Engineer: The target is the dinitrogenase iron-molybdenum cofactor biosynthesis domain-containing protein from Methanobacteriales.

Target sequence: MKICIPVTEERGMDSEVSEHFGKTPLFAFYDDEINELEIIKIGGRHSGGGLTPAEIAVNSDADILICANIGSKAINLLRTHGVDVLMGARGTVAETLNMLKRGELTGATNPCKGRH

Starting antibody, heavy then light variable domain, each numbered sequentially from its first residue: VH: QVQLLESGGKLVKPGGSLRLSCAASGFTSRDPVMIWIRQAPGKGLEWISYINRSSTRIIYADSLMGRFTISRDNAKNSLYLQMNSLRTEDTAVYYCARIGLNIDEETGPYTGIDHWGQGTLVTVSS VL: DIVMTQSPLSLPVTPGEPASISCRSSQSSVENDIDRYLEWYLQKPGQSPQLLIYLLSNRASGVPDRFSGSGSGTDFTLKISRVEAEDAGVYYCMQPYEGRTTFGGGTKVEIK

Predicted starting complex, target first:
């Protein structure tokens, strides 16, 4: 399973999760089958083409995007194209992966309505 | 070229169970989002289930009331629908379909159901 | 869940004349951009459905330019400028939302 996490820095598993999906050019990609982490900077030395962060995530191999917060436009695009979206991440990549294992993240657009 | 072929549709009695299969071929990259859509005789299209590439997100139409289970085997390029507690209202042609991974530089990504199977008929009758 | 309402249910058309099909969605929001994601499908007699229009107004590959889609908010329209015999069938609008693909009830186009 491949996991995408927006981050604010390049410190491997210690990288902090970005507060909002669309505010960072840095994305951690973690493959839990081989335990490899890669951090990719999108739009590096030039303006980055024309794809939004959500469009880049759709075009990636990720099965799940895990973030702190994300807008409803990005959620709709990601989920419709088969990228599962989990919210409520905080702290580091390592802490976020532990939250995933413990079922502490939410996929609901409204936490009081966990169905949909 | 992408091809989808459903199988397993037949006559079953109310309360019975049936498993539908969809064989997929011709995919050029990643395993896509797959869906089941049904059409009762003389009626419109009804989406019934969705499964993503890794089976981490699975959704059902509320009208199914937990009676159906979607699954996939990516090694076999196969999609399945397990149908339990069948009712006469479940009589329909069942289509498997895929949501394409399409990106247009001007429009961005879009969902288009670009490939449909031929459908398989399920009849639920005494 | 989204509810898609189509009108008319049946549309008899003389060949060469225009046709117009309406679709209304129960949801719209600028923040989630949902009103851009409207698609039209044609199911010809005895066939599986086929994609005609995606993202409101974009024709799928091989779709003739006599087909055009438009709309905004909750109200959408498919137009056929000059109906041909091969256009007979049932037309469906569909709006995807978070992986749910909700179809309208269909409009049967008949060539008279």
């Amino acid at each position: 399973m491949k996991i995408c996490i927006p981050v604010t820095e390049e410190r491997g598993m210690d990288s902090e999760v970005s507060e909002h999906f669309g505010k960072t050019p840095l994305f951690a990609f973690y493959d839990d089958e081989i335990n490899e982490l890669e951090i990719i900077k999108i739009g590096g030395r030039h303006s980055g083409g024309g794809l939004t962060p959500a469009e880049i995530a759709v075009n990636s191999d990720a099965d799940i995007l895990i973030c702190a917060n994300i807008g409803s436009k990005a959620i709709n695009l990601l989920r419709t194209h088969g990228v599962d979206v989990l919210m409520g991440a905080r702290g580091t990549v390592a802490e976020t992966l532990n939250m995933l294992k413990r079922g502490e993240l939410t996929g609901a657009t409204n936490p009081c309505k966990g169905r949909h | 070229q992408v091809q989808l072929l459903e199988s397993g549709g037949k006559l079953v009695k109310p309360g019975g169970s049936l498993r539908l299969s969809c064989a997929a071929s011709g995919f050029t990259s990643r395993d896509p989002v797959m869906i089941w859509i049904r059409q009762a005789p003389g009626k419109g299209l009804e989406w019934i289930s969705y499964i993503n590439r890794s089976s981490t997100r699975i959704i059902y139409a509320d009208s199914l009331m937990g009676r159906f289970t979607i699954s996939r085997d990516n090694a076999k390029n196969s999609l399945y629908l397990q149908m339990n507690s069948l009712r006469t209202e479940d009589t329909a042609v069942y289509y498997c379909a895929r949501i394409g991974l399409n990106i247009d530089e001007e429009t961005g990504p879009y969902t288009g159901i670009d490939h449909w199977g031929q459908g398989t008929l399920v009849t639920v009758s005494s | 869940d989204i509810v898609m309402t189509q009108s008319p249910l049946s549309l008899p058309v003389t060949p060469g004349e225009p046709a117009s099909i309406s679709c209304r969605s129960s949801q719209s929001s600028v923040e989630n951009d949902i009103d851009r994601y409207l698609e039209w499908y044609l199911q010809k007699p005895g066939q599986s459905p086929q994609l005609l229009i995606y993202l409101l107004s974009n024709r799928a590959s091989g779709v003739p330019d006599r087909f055009s889609g438009s709309g905004s908010g909750t109200d959408f329209t498919l137009k056929i400028s000059r109906v041909e015999a091969e256009d007979a069938g049932v037309y469906y609008c569909m709006q995807p939302y978070e992986g749910r693909t909700t179809f309208g009830g269909g409009t049967k186009v008949e060539i008279k």

Every structure and binding outcome discussed here is computed; none has been measured. The first variant makes two heavy-chain changes, I59→R in CDR-H2 and L101→N in CDR-H3. How does it do?

Analyst: It scores far below the baseline, so the starting design stays. In that design, heavy I59 only grazes the target's H116, and heavy L101 lightly touches the target's H81. With R59 and N101 the model finds no binding pose it can trust, so there are no new contacts to read. Both changes replace a greasy side chain with a polar or charged one, which may be what hurts, but the pair can't be separated.

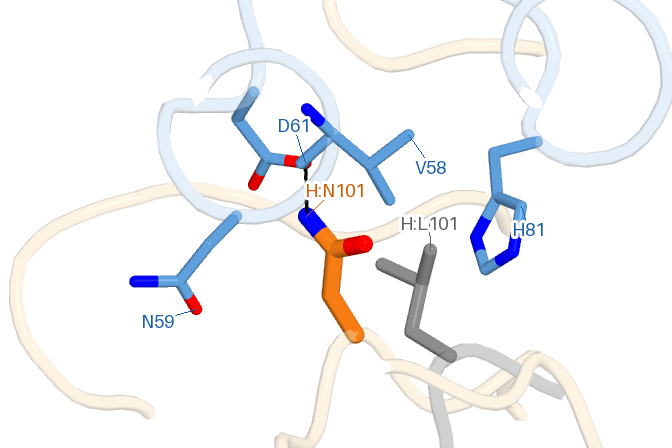
Heavy L101→N with target residues V58, N59, D61 and H81; the old side chain is gray, the new one orange and the target's residues blue. Here and below, any dashes link polar atoms that lie close in one sampled model; a bond that most other predictions lack is treated as absent in the text.

Engineer: Heavy I59 again, this time to proline, together with G108→V in CDR-H3?

Analyst: Predicted binding is reduced by a wide margin, and the baseline is unchanged. Heavy G108 sits in light contact with the target's E55. The model can't place this variant reliably either. Proline stiffens the backbone and valine adds bulk where glycine has no side chain, so a disturbed loop shape is a reasonable inference. Which change matters more is unknown.

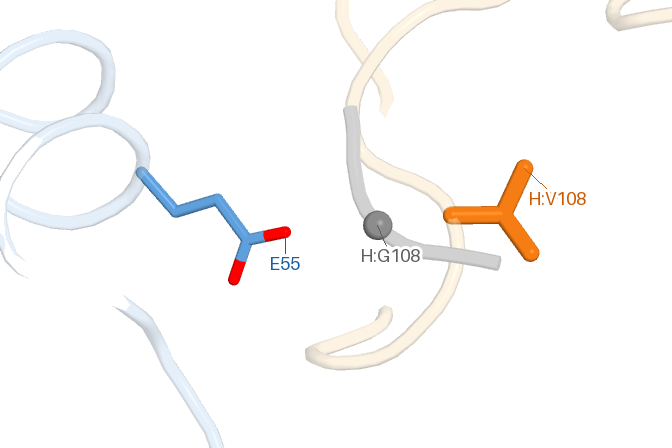
Heavy G108→V near the target's E55, with the variant laid onto the earlier design's pose.

Engineer: What about two changes in CDR-H3, I99→P and P109→E?

Analyst: This variant underperforms badly in silico, and the baseline holds. Heavy I99 lies at the edge of the target's T80, while heavy P109 packs against E55 and L77. No dependable pose emerges after the changes. Glutamate at 109 would put a negative charge beside the target's own E55, a likely source of repulsion, though the proline at 99 may contribute just as much.

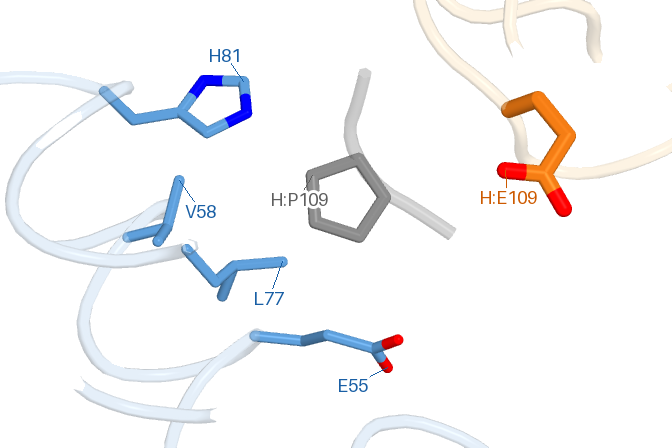
Heavy P109→E with target residues E55, V58, L77 and H81, the variant laid onto the earlier design's pose.

Engineer: Next, one change on each chain: heavy T111→E in CDR-H3 and light G99→T in CDR-L3?

Analyst: It scores far below the baseline, which stays in place. Heavy T111 rests on the target's T80 and H81, and light G99 makes a hydrogen bond to T80 through its own backbone. Neither contact can be followed into the variant, because its predicted pose is not credible. Both new side chains are larger than the old ones, so crowding around T80 is a plausible cause, not a proven one.

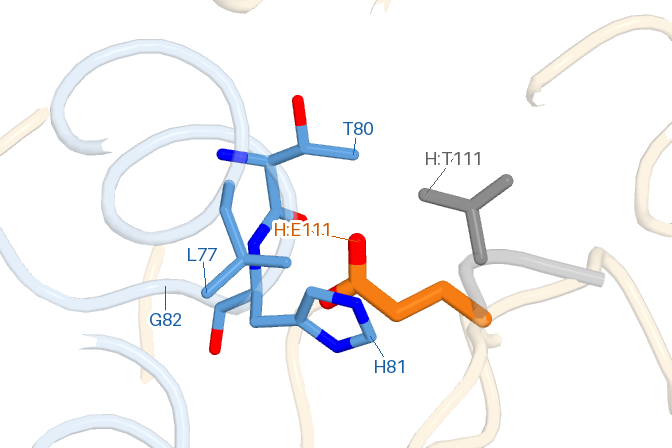
Heavy T111→E with target residues L77, T80, H81 and G82, the variant laid onto the earlier design's pose.

Engineer: Light G99 to asparagine instead, alongside heavy I99→Q?

Analyst: Predicted binding is again strongly reduced, with no change of baseline. The same light-chain glycine gives up its bare backbone, and heavy I99, next to T80, turns from greasy to polar. The model has no confidence in where this variant sits. Threonine and asparagine both add a side chain at light 99, so the site may tolerate little beyond glycine. Each was tested with a partner, however, so that remains a suspicion.

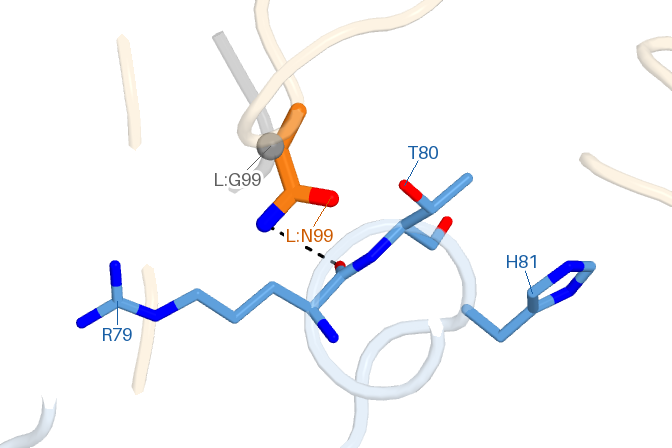
Light G99→N with target residues R79, T80 and H81.

Engineer: Now two arginine-to-lysine changes, heavy R53→K in CDR-H2 and light R100→K in CDR-L3?

Analyst: The variant underperforms by a large margin, and the baseline remains. Heavy R53 is a real contact: its side chain hydrogen-bonds the backbone of the target's D61 and forms a salt bridge with D63. Light R100 has no lasting contact with the target. Once again no trustworthy pose comes back. Lysine keeps the positive charge but has fewer hydrogen-bonding groups than arginine, which may be too little here.

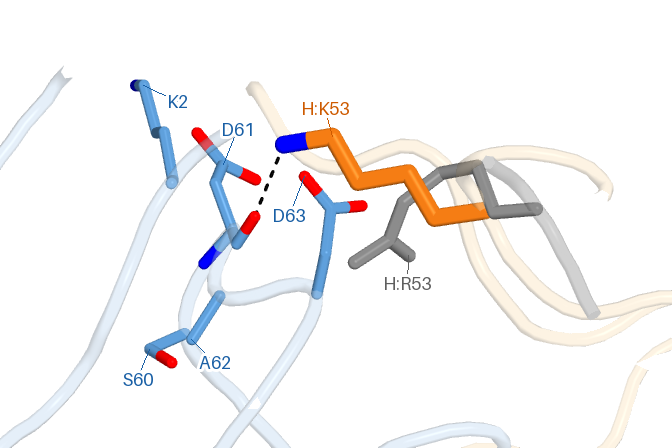
Heavy R53→K with target residues K2, S60, D61, A62 and D63.

Engineer: Two more in CDR-H2, N52→T and T56→Y?

Analyst: This one outperforms the baseline in silico and replaces it. Heavy T56 merely brushes the target's D63, whereas Y56 packs across M1, I64 and D84. At heavy 52, the asparagine's side-chain hydrogen bond to the backbone of G82 disappears, but threonine still packs on that glycine. The broad aromatic surface at 56 probably outweighs the lost bond, although the two changes are not tested apart.

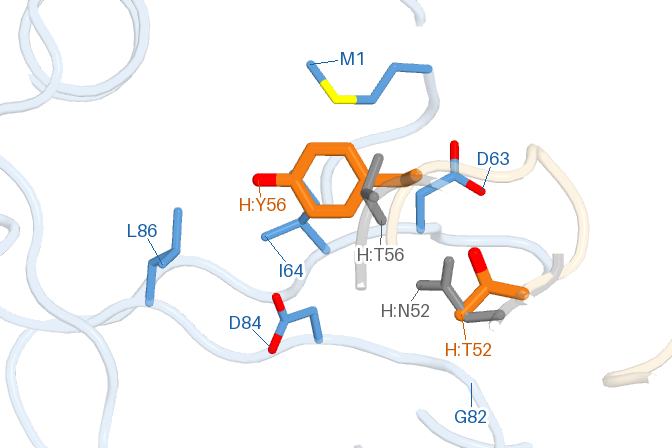
Heavy T56→Y and N52→T with target residues M1, D63, I64, G82, D84 and L86.

Engineer: On that new baseline, heavy R53→K returns, now with light Y37→I in CDR-L1?

Analyst: It scores far below, so the baseline with T52 and Y56 carries on. Heavy R53 still bonds to the backbone of D61, packs on that residue and pairs with D63. Light Y37 has only slight contact with the target's N76 and L77. The variant yields no pose worth interpreting. This is the second poor result for lysine at heavy 53, each with a different partner, which strengthens the case for arginine without isolating it.

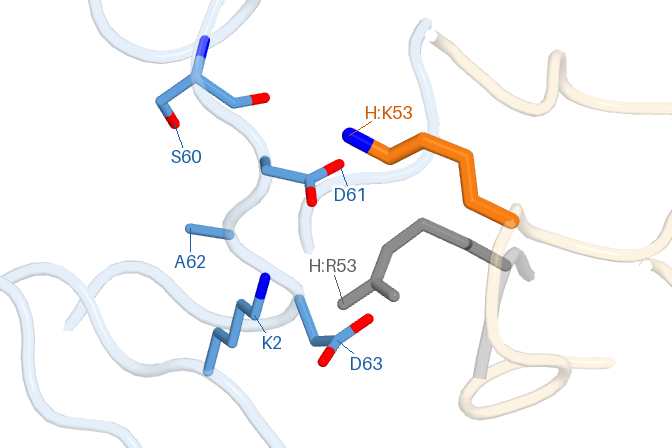
Heavy R53→K, in this second pairing, with target residues K2, S60, D61, A62 and D63.

Engineer: Heavy S54→Y in CDR-H2 with light Y97→F in CDR-L3?

Analyst: Predicted binding is improved, and this becomes the baseline. Heavy S54 had a hydrogen bond to D63; Y54 packs on M1 and D63, while its backbone bonds to K113. Light F97 now packs on N76, which Y97 only skimmed. The whole pose shifts too. Heavy T52 leaves G82 for D84, where it packs and hydrogen-bonds, and the backbone of heavy S55 bonds to N110. In exchange, heavy R53 loses its bond to the D61 backbone and heavy R57 its packing on D84. The added aromatic surface at 54 likely helps, but the shift and the paired change blur the credit.

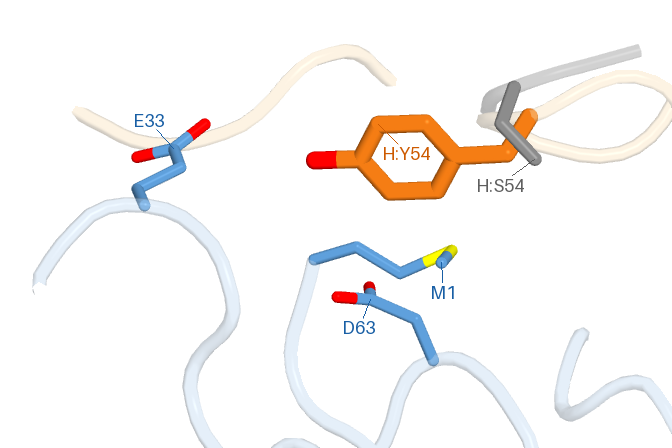
Heavy S54→Y with target residues M1, E33 and D63, the old binder laid onto the new pose.

Engineer: Does heavy 54 accept Y54→E, paired with light Y37→L?

Analyst: No: predicted binding is greatly reduced and the baseline stays. Heavy Y54 is packed on M1 and D63, and light Y37, since the shift, packs on T80 and H81. The model loses any convincing pose when both are replaced. A glutamate at 54 would face the negative D63, so repulsion is a fair inference. Light 37 may matter as well, since isoleucine and leucine both appear in failed pairs there.

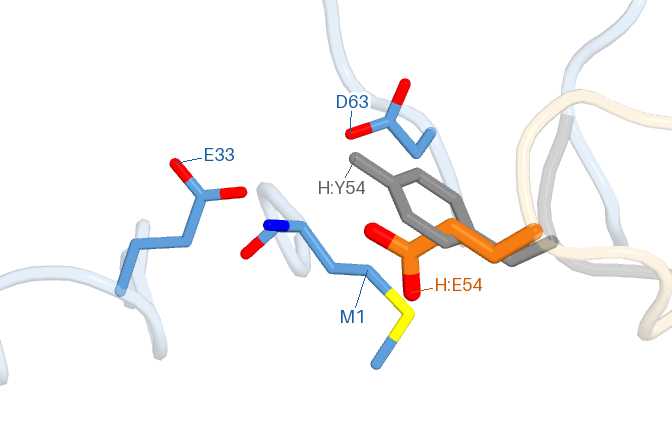
Heavy Y54→E with target residues M1, E33 and D63, the variant laid onto the earlier design's pose.

Engineer: A single change, then: light D33→W in CDR-L1?

Analyst: It outperforms the baseline and takes its place. Light D33 packs on the target's K73 and forms a salt bridge with it. W33 abandons that pairing and packs on N76, L77 and T80 instead. Because nothing else changes, the gain belongs to this substitution. The inference is that a large aromatic surface is worth more here than one charge pair.

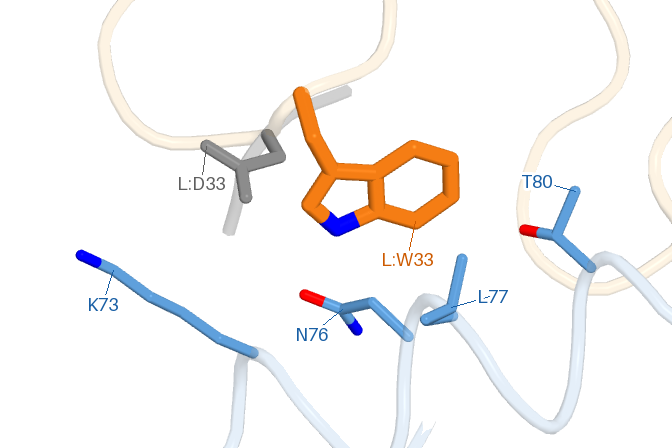
Light D33→W with target residues K73, N76, L77 and T80.

Engineer: Two heavy-chain changes next, P32→R in CDR-H1 and N102→F in CDR-H3?

Analyst: The variant scores far below the baseline, which is kept. Neither position has a steady target contact before or after. Elsewhere, heavy R53 gains a salt bridge with D61 and a side-chain bond to the backbone of A62, and light I34 packs on N76. Against that, heavy R30 loses its salt bridge with D61, and the backbone bonds from heavy S55 to N110 and heavy Y56 to T109 vanish. These trades don't clearly explain so large a drop.

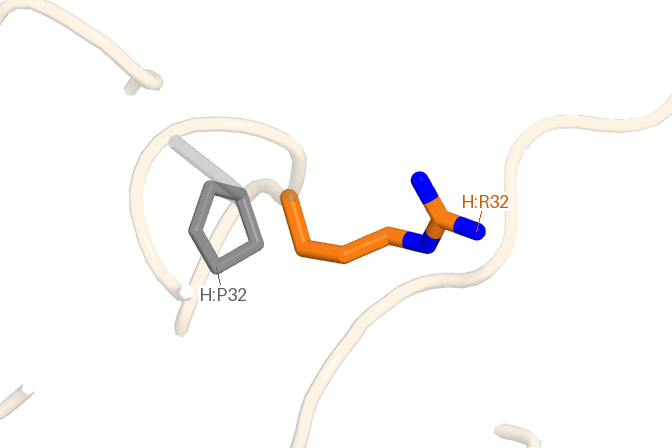
Heavy P32→R, with no target residue close enough to be drawn.

Engineer: Heavy P32→R again, with light I34→G in CDR-L1?

Analyst: Predicted binding is much reduced, and the baseline stands. In it, neither residue holds a steady contact with the target, and the variant has no reliable pose to compare. The contacts therefore offer no explanation. Arginine at heavy 32 now appears in two poor variants, but always in company.

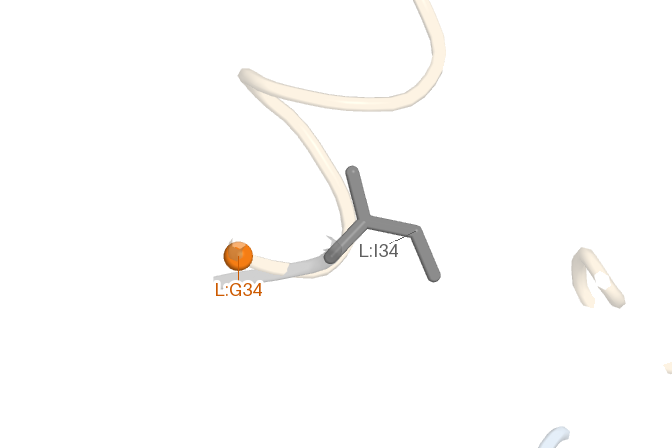
Light I34→G, with no target residue close enough to be drawn, the variant laid onto the earlier design's pose.

Engineer: Light W33→V together with light P96→L in CDR-L3?

Analyst: It underperforms by a wide margin, leaving the baseline as it was. W33 covers N76, L77 and T80, while V33 just reaches N76. At light 96, proline and leucine both pack on T80. Valine's smaller surface is the likelier weakness, since the contact at 96 survives, but the changes were made together.

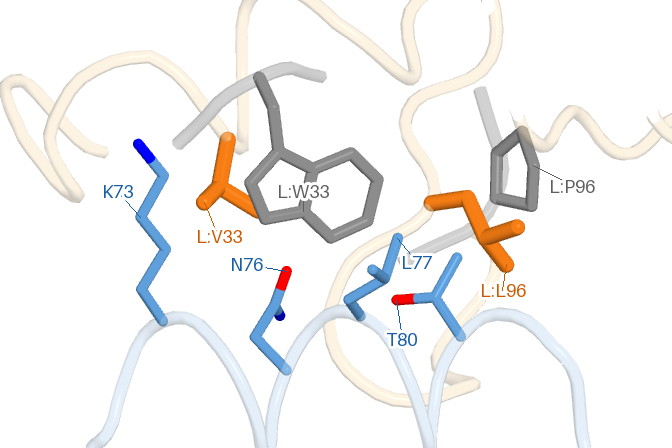
Light W33→V and P96→L with target residues K73, N76, L77 and T80.

Engineer: Would tyrosine serve at light 33, with heavy Y50→E in CDR-H2?

Analyst: Not in this pairing: the variant scores far below, and the baseline is retained. Heavy Y50 makes only marginal contact with R79 and G82, and W33 has the packing already described. No confident placement results. Tyrosine is still aromatic, and a glutamate near R79 might even attract it, so the contacts leave this failure unexplained.

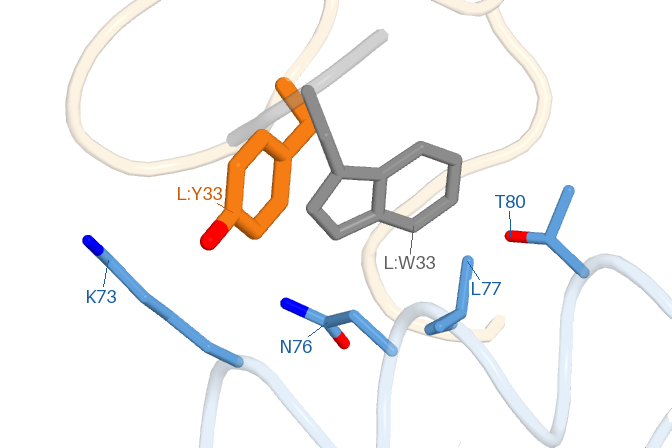
Light W33→Y with target residues K73, N76, L77 and T80.

Engineer: And heavy Y56→S with R57→L, both in CDR-H2?

Analyst: Predicted binding drops sharply, so the baseline keeps its place. Y56 packs on I64, D84, L86, L100 and K113, with backbone-to-backbone bonds to T109 and N110. S56 keeps only D84, by packing and a hydrogen bond. At 57, arginine packs on R79 despite the like charge; leucine packs on R79 and D84. The pose also shifts, and heavy T52 swaps D84 for G82. Losing the large aromatic surface at 56 is the probable main cost, though the second change leaves doubt.

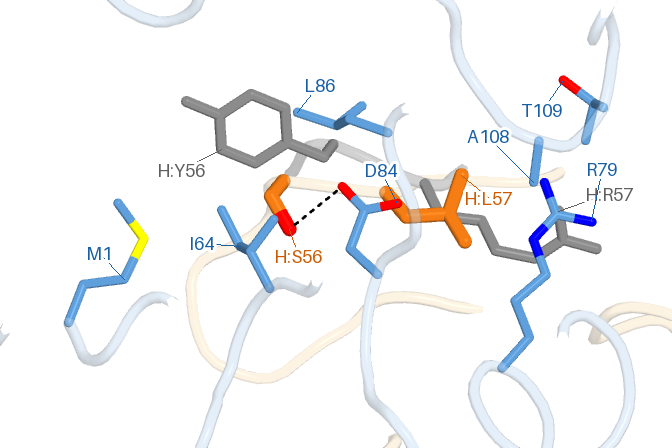
Heavy Y56→S and R57→L with target residues M1, I64, R79, D84, L86, A108 and T109.

Engineer: Which design is the overall best?

Analyst: The one reached with light D33→W. It carries heavy T52, Y54 and Y56 and light W33 and F97, and its predicted binding is far better than the start's.

Best design, heavy then light: VH: QVQLLESGGKLVKPGGSLRLSCAASGFTSRDPVMIWIRQAPGKGLEWISYITRYSYRIIYADSLMGRFTISRDNAKNSLYLQMNSLRTEDTAVYYCARIGLNIDEETGPYTGIDHWGQGTLVTVSS VL: DIVMTQSPLSLPVTPGEPASISCRSSQSSVENWIDRYLEWYLQKPGQSPQLLIYLLSNRASGVPDRFSGSGSGTDFTLKISRVEAEDAGVYYCMQPFEGRTTFGGGTKVEIK

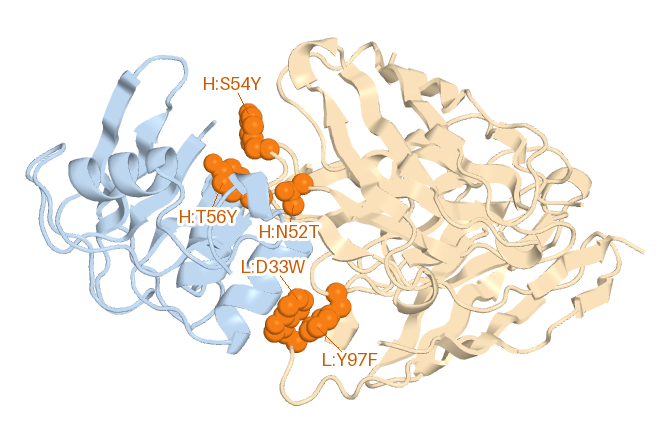
The whole final complex, target pale blue and binder pale orange, with the side chains that differ from the start as orange spheres.

Engineer: What does this target want from a binder?

Analyst: The predictions favor aromatic surface at three places. Light 33 is the clearest: tryptophan beats aspartate on its own, packing on N76, L77 and T80, while valine and tyrosine fail in pairs. Heavy 56 favors tyrosine over I64, D84 and L86, and heavy 54 favors tyrosine beside M1 and D63, both with the doubt that comes from paired changes.

The target's acidic D61 and D63 suit positive side chains. Heavy R30 and R53 supply them, and lysine at 53 fails twice, so arginine looks the safer choice. Added acids look risky near D63 and E55.

Around T80 and H81, the predictions favor keeping light G99 and Y37 and heavy T111, since every replacement tried sits in a failed pair. Heavy P32 is best left alone too, for reasons the contacts don't reveal.